Interviewer: What is the target?

Designer: A DUF3826 domain-containing protein from Bacteroides acidifaciens, or possibly one domain of it. The site is a helical surface mixing hydrophobic and charged side chains.

Interviewer: Here is the target sequence: MKGLRRVLTEEQIEQILDKYTVGKVAFTLKGYQAIVPNMTEEETAFVLEQLKLAREQAIDYKNMKQISAVFEIYKTKCEQYFNEHGRNWRQMFKDYVNKRNAEKKAQGKKK

And here is the starting nanobody: DVQLQASGGGSVQAGGSLRLSCVASQNINTFVFMGWYRQVPGSQRERVALIDDGVTLYAGSVEGRFTISRDNAKNSIYLQMNNLKPEDSAVYYCRAFRRRGYWGQGTQVTVSS

Predicted structure:
């Protein structure tokens, strides 16, 4: 981002960062829905609320690395939420990775 | 009490388009999210699209063909459905969530071959 500031206006930089943060919220939510079996509307709302807070807190940062670091804080909060509300995050993630690996193997091994 | 009024359903041939509308009786900014669901008889309702303040999420089967949008001034969300397929035929429901979920009345979409 530092090099981008030298060739872009402040408004253009803000537009790039806004798109990046909106994209992170969408990708993160999509990820949770793929990992969490039968994700409830209450769980979806909690994750969205945390991601909105992450986006609001990130607004003052001027590079993608700092923005990502803010989002990681709230991702950790979401994982703790799942563990405290009847889920097992580590197991869900492990199951997701195993499922994805099995799908890749099936695609690659079809004659 | 939250009321959601869905409209815009109808019959269309495959490849056609329809636009669904849902008007809420309360300020839609107070919901955590809104969305569209659909149901074929004998099946559970499935999420088609979700929207929150510029963040959107789609079911894989409709991604690239459907677009959810929001107009705060009209207390409305919309679902633009393009390149419709017979498997998109269903009753479409508007959904709004704030600590609990609220359903609109369904609007029938029928796509013929």
């Amino acid at each position: 981002m530092k090099g981008l500031r030298r060739v872009l206006t402040e408004e253009q930089i803000e537009q790039i960062l806004d798109k990046y943060t909106v994209g992170k919220v969408a990708f993160t939510l999509k990820g949770y829905q793929a990992i969490v079996p039968n994700m409830t509307e209450e769980e979806t709302a909690f994750v969205l609320e945390q991601l909105k807070l992450a986006r609001e807190q990130a607004i003052d940062y001027k590079n993608m690395k700092q923005i990502s670091a803010v989002f990681e804080i709230y991702k950790t909060k979401c994982e703790q939420y799942f563990n405290e509300h009847g889920r097992n995050w580590r197991q869900m993630f492990k199951d997701y990775v195993n499922k994805r690996n099995a799908e890749k193997k099936a695609q690659g091994k079809k004659k | 009490d939250v009321q959601l009024q869905a409209s815009g359903g109808g019959s269309v041939q495959a490849g056609g388009s329809l636009r669904l509308s849902c008007v809420a009786s309360q300020n839609i900014n107070t919901f955590v999210f809104m969305g569209w669901y659909r149901q074929v008889p004998g099946s559970q309702r499935e999420r088609v699209a979700l929207i929150d303040d510029g963040v959107t999420l789609y079911a894989g089967s409709v991604e690239g063909r459907f677009t959810i949008s929001r107009d705060n001034a009209k207390n409305s969300i919309y679902l633009q459905m393009n390149n419709l397929k017979p498997e998109d035929s269903a009753v479409y429901y508007c959904r709004a969530f704030r600590r609990r979920g609220y359903w609109g009345q369904g609007t029938q979409v029928t796509v013929s071959s």

How do they meet?

Designer: All structures and outcomes here are computed predictions, not measurements. Numbering is sequential along each chain, not an antibody scheme. The binder's CDR1 lies against the target's Leu48 and its neighbours, CDR2 reaches Val25, Leu29 and Lys30, and CDR3 meets the region around Glu41.

Interviewer: Characterise the effect of V32P/R99H on binding.

Designer: Predicted binding suffers. The binder's Val32, in CDR1, rests against the target's Ala45, Leu48 and Glu49, while Arg99 in CDR3 only grazes target Glu42. The variant has no reliable placement. Proline may distort the loop, but neither substitution is tested alone.

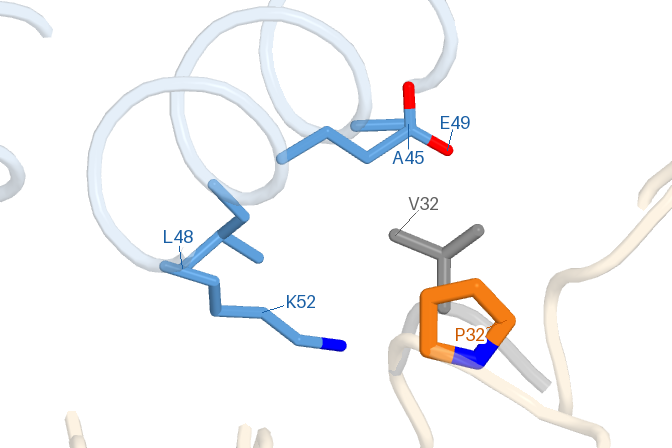
V32P laid onto the earlier pose, with the old side chain gray, the new one orange, and target Ala45, Leu48 and Glu49 blue. In every panel, a dashed line is a polar contact in that particular model; the text goes by what most predictions agree on, which may be fewer bonds.

Interviewer: Does V32R/R95E damage the interface?

Designer: Yes, predicted binding suffers, and the pose becomes uncertain. Arginine crowds a long, charged chain into valine's spot. In CDR3, Arg95 forms a salt bridge with target Glu41, which a glutamate would probably repel. Either could be responsible.

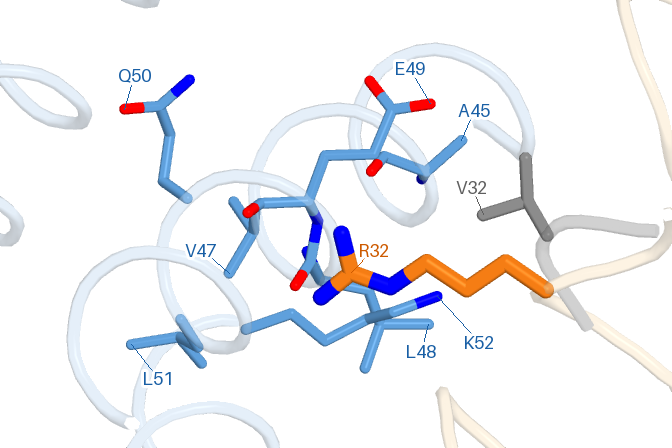
V32R laid onto the earlier pose near target Ala45, Leu48 and Glu49.

Interviewer: Would G54K/F97Y bind less well than the starting design?

Designer: No, it is predicted to bind better. Gly54 in CDR2 hardly reaches target Val22. Lysine lies against it and forms a salt bridge with target Asp18, despite the like charge of target Arg55 nearby. Tyr97 in CDR3 keeps phenylalanine's contacts with target Glu41, Glu42 and Ala45, and the binder's Phe33 gains Ala45. The credit can't be divided, and the pair becomes the current lead.

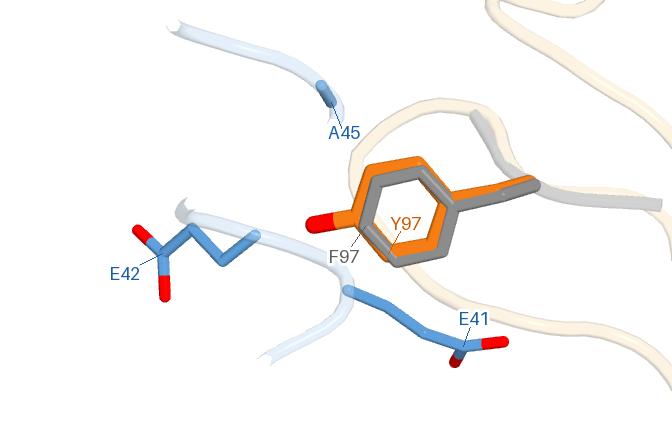
F97Y beside target Glu41, Glu42 and Ala45.

Interviewer: What effect does F33W have?

Designer: Modelled binding suffers badly. Phe33 in CDR1 nestles among the target's Glu41, Thr44, Ala45 and Leu48. With tryptophan, no dependable pose emerges, perhaps because the larger ring doesn't fit.

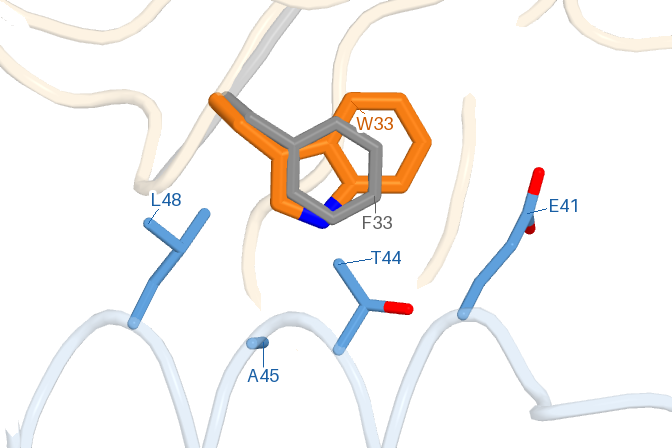
F33W with target Glu41, Thr44, Ala45 and Leu48.

Interviewer: Does T30S/F33W harm the interface?

Designer: Yes, severely in the prediction, again leaving the pose unresolved. The binder's Thr30, in CDR1, has no lasting target contact, and serine there fails to rescue the tryptophan.

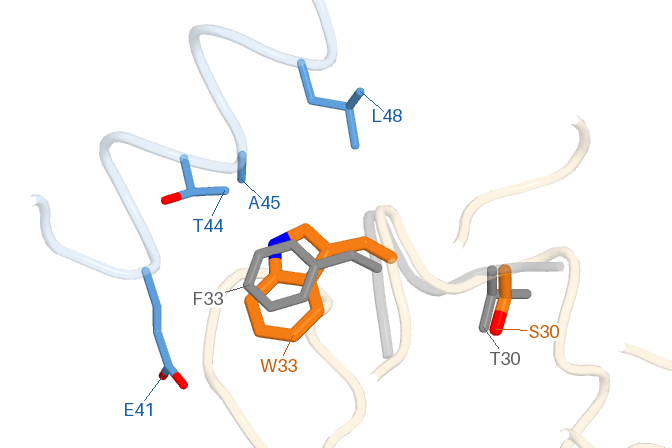
T30S/F33W with target Glu41, Thr44, Ala45 and Leu48.

Interviewer: Would F33V bind less well than the current lead?

Designer: Yes, far less well by prediction, with no trustworthy pose. Valine is hydrophobic but probably too short to span the target from Glu41 to Leu48. Since both larger and smaller side chains fare poorly, phenylalanine's shape seems to matter.

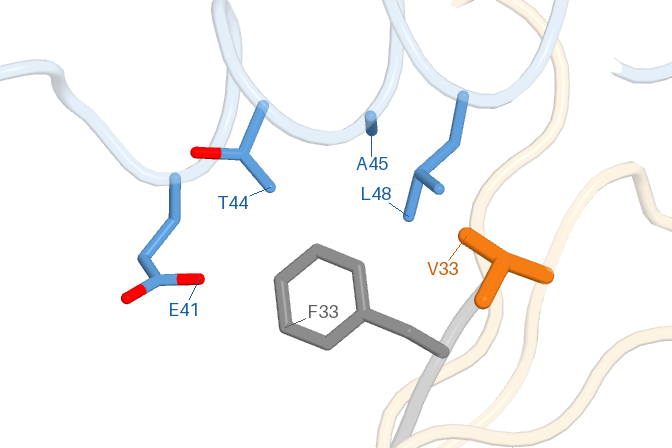
F33V with target Glu41, Thr44, Ala45 and Leu48.

Interviewer: How would you characterise V55I/Y97T?

Designer: Very unfavourable for predicted binding, with the placement in doubt. The binder's Val55, in CDR2, touches target Val25 and Ala26, and isoleucine adds bulk there. Threonine removes the ring covering target Glu41, Glu42 and Ala45. That looks the more drastic change, though it isn't isolated.

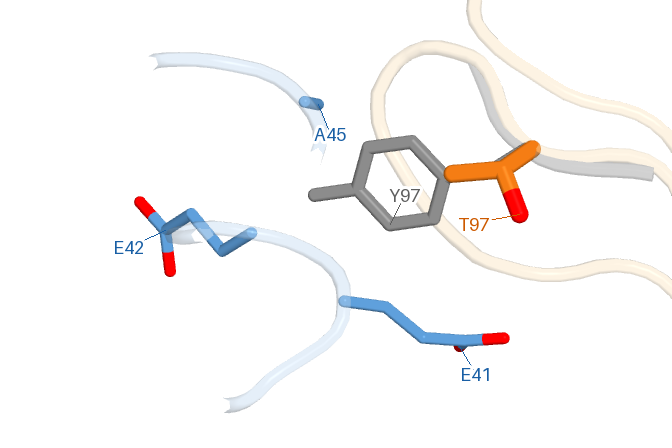
Y97T laid onto the earlier pose by target Glu41, Glu42 and Ala45.

Interviewer: Can you tell me whether L57D/R99K damages the interface?

Designer: No, it is predicted to benefit binding. Leu57 in CDR2 leans on the target's Leu29, Lys30 and Gln33. Aspartate still touches Leu29 and Lys30, while adding a salt bridge to Lys30 and a hydrogen bond to Gln33. The backbone of the binder's Tyr58 also gains a hydrogen bond to Lys30. Position 99 has no steady contact before or after, so aspartate is the likelier cause. Both substitutions join the current lead.

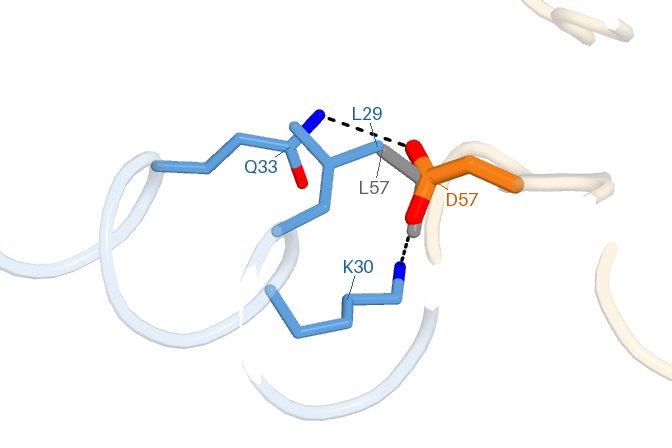
L57D with target Leu29, Lys30 and Gln33.

Interviewer: Would K54Y/R95N bind less well than that?

Designer: Yes, it is expected to bind less well. Tyr54 gives up target Asp18 and Val22 for Lys52, Arg55 and a hydrogen bond to Glu56. Asn95 reduces the salt bridge with target Glu41 to a hydrogen bond. The binder's Val55 also loses its contacts, although its Leu50 gains target Leu29. The lost charge pairs plausibly outweigh the gains.

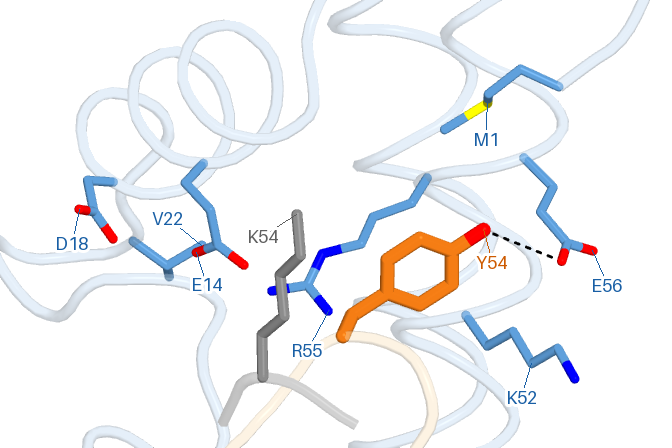
K54Y with target Asp18, Val22, Lys52, Arg55 and Glu56.

Interviewer: Describe the effect of F33V/Y97V.

Designer: Predicted binding falls sharply, and no clear pose remains. Both rings around target Glu41 and Ala45 are gone. F33V is very harmful alone, so this says little about Val97.

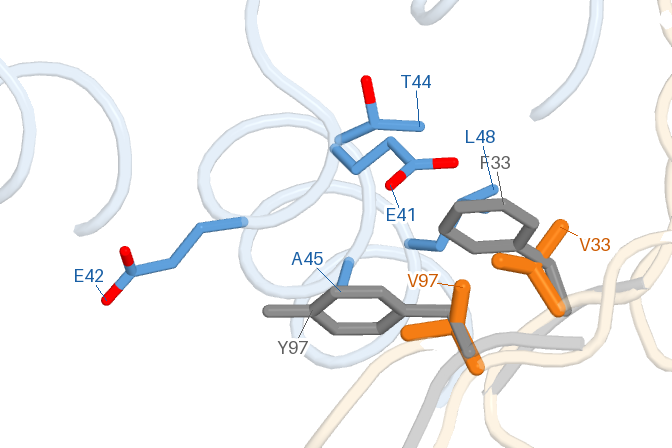
F33V/Y97V laid onto the earlier pose near target Glu41, Ala45 and Leu48.

Interviewer: Does D52E/Y97G hurt the interface?

Designer: Yes, the prediction is much worse, without a settled pose. The binder's Asp52, in CDR2, pairs with target Lys52 in the starting design but only brushes Leu48 in the current lead. Glutamate lengthens a charged chain beside that leucine, while glycine strips away Tyr97's ring. Both may contribute.

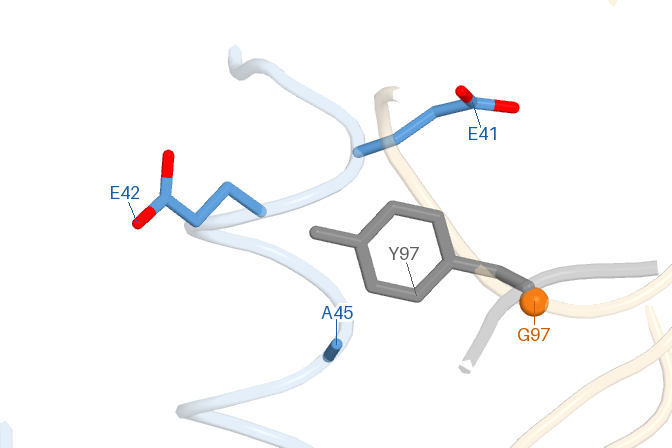
Y97G laid onto the earlier pose by target Glu41, Glu42 and Ala45.

Interviewer: Would D57E bind less well than the current lead?

Designer: Yes, much less well in the model. Glutamate touches target Leu29 and Gln33, but loses the salt bridge to Lys30 and the hydrogen bond to Gln33. The binder's Tyr58 loses its backbone bond too. The charge is unchanged, so the extra methylene probably misplaces the carboxylate.

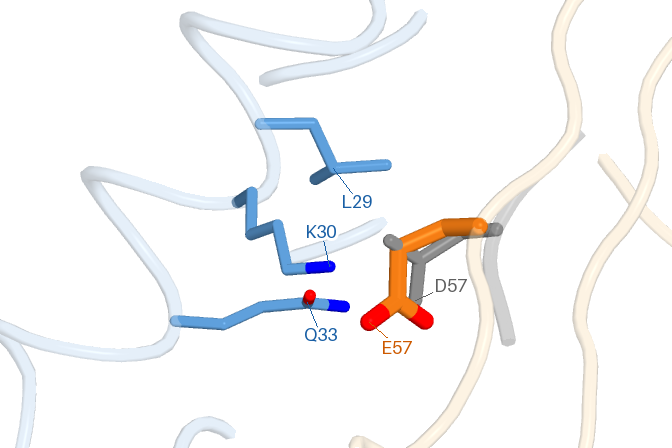
D57E with target Leu29, Lys30 and Gln33.

Interviewer: Characterise R95Y/Y97S.

Designer: Computed binding suffers greatly, and the placement is unreliable. CDR3 gives up both the charge pairing with target Glu41 and the ring beside it. Tyrosine at 95 apparently can't make up for those losses.

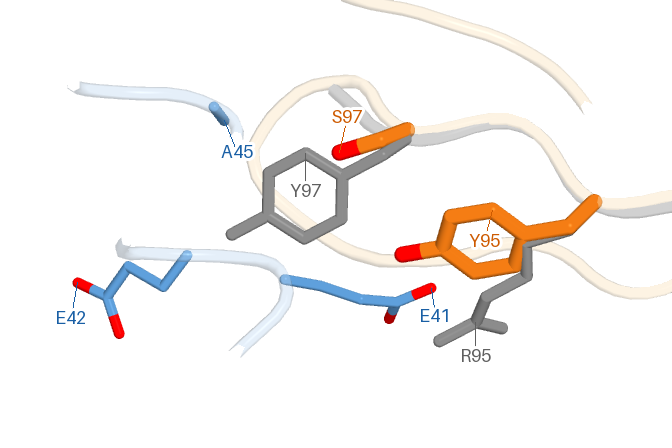
R95Y/Y97S laid onto the earlier pose near target Glu41, Glu42 and Ala45.

Interviewer: Does D52A damage the interface?

Designer: No, predicted binding benefits. Where aspartate only skims target Leu48, alanine settles against it. A small nonpolar side chain probably suits that neighbour better than a carboxylate with no partner. The current lead now carries D52A.

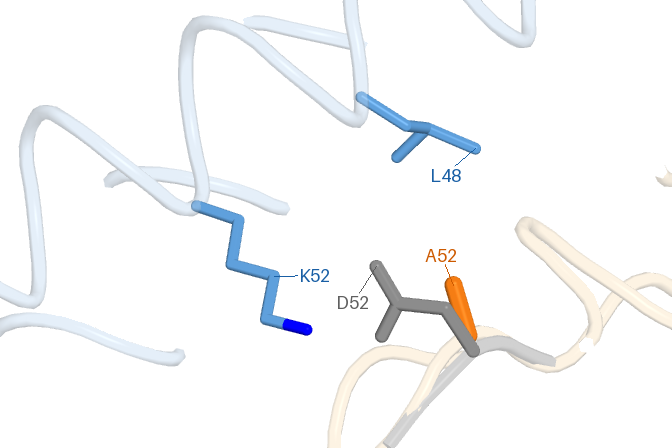
D52A with target Leu48 and Lys52.

Interviewer: Would D57S/Y97D bind less well?

Designer: Yes, it is predicted to bind far less well, with no convincing pose. Serine can't form Asp57's salt bridge with target Lys30. Asp97 replaces a ring against target Glu41 and Ala45 with a charge that Glu41 should repel. Their shares can't be separated.

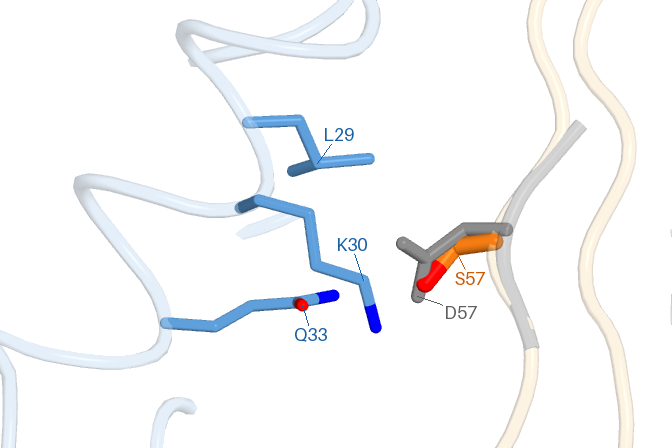
D57S laid onto the earlier pose by target Leu29, Lys30 and Gln33.

Interviewer: What is the effect of Y58S?

Designer: Unfavourable for modelled binding. This CDR2 position keeps its backbone hydrogen bond to target Lys30, while the binder's Leu50 gains target Leu29 and its Lys54 gains Glu14. The contacts don't explain the decline. Tyrosine may support the nanobody's own structure.

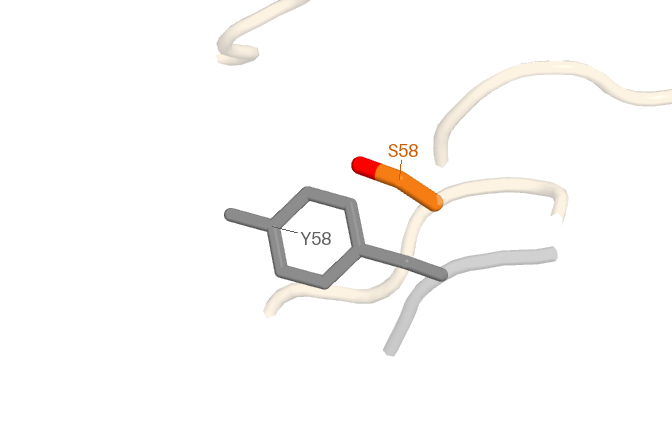
Y58S, with no target residue close enough to be drawn.

Interviewer: Does K54A/Y58I harm the interface?

Designer: Yes, predicted binding suffers. Ala54 loses the salt bridge with target Asp18 and the contact with Val22, merely grazing Val7. Ile58 keeps the backbone bond. The binder's Leu50 gains target Leu29 and its Asp53 pairs with target Lys52, apparently without compensating. Since replacing Tyr58 with serine is costly alone, lysine's loss may not be the whole cause.

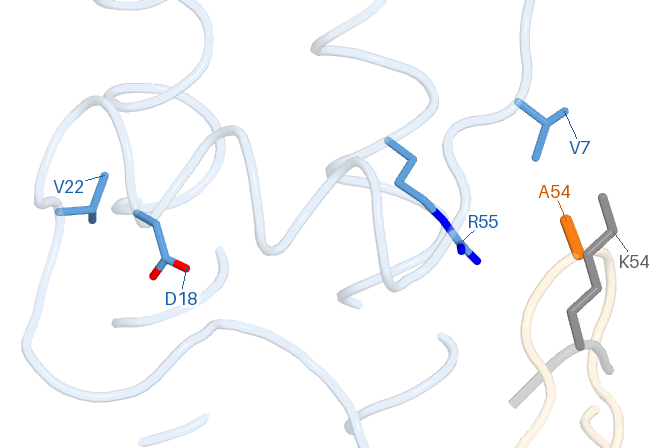
K54A with target Val7, Asp18, Val22 and Arg55.

Interviewer: Which design is best overall?

Designer: The one carrying D52A/G54K/L57D/F97Y/R99K. Its interface is confidently modelled, and it is predicted to bind far better than the starting design.

Its sequence is: DVQLQASGGGSVQAGGSLRLSCVASQNINTFVFMGWYRQVPGSQRERVALIADKVTDYAGSVEGRFTISRDNAKNSIYLQMNNLKPEDSAVYYCRAYRKRGYWGQGTQVTVSS

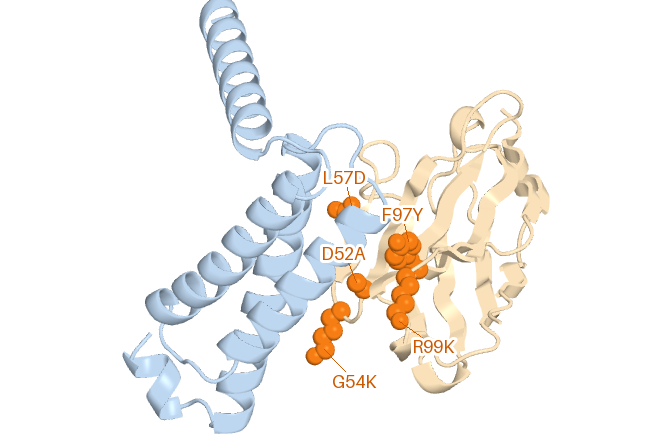
The final complex, with the target pale blue, the binder pale orange, and side chains differing from the start as orange spheres.

Interviewer: What does this target want from a binder?

Designer: Around the target's Glu41, Ala45 and Leu48, the predictions favour phenylalanine at binder position 33, an aromatic ring at 97 and a small nonpolar residue at 52. The binder's Arg95 and framework Tyr37 supply polar partners for Glu41, and its Val32 and Val55 add compact hydrophobic contacts.

In CDR2, they favour well-placed charges: Lys54 for target Asp18, Asp53 for target Arg55, and Asp57 for target Lys30 and Gln33, with Tyr58 retained beside it.

They argue against resizing Phe33, lengthening Asp57 or shrinking Tyr58. Removing the ring at 97 or the positive charges at 54 and 95 also looks costly, though that evidence comes only from paired substitutions.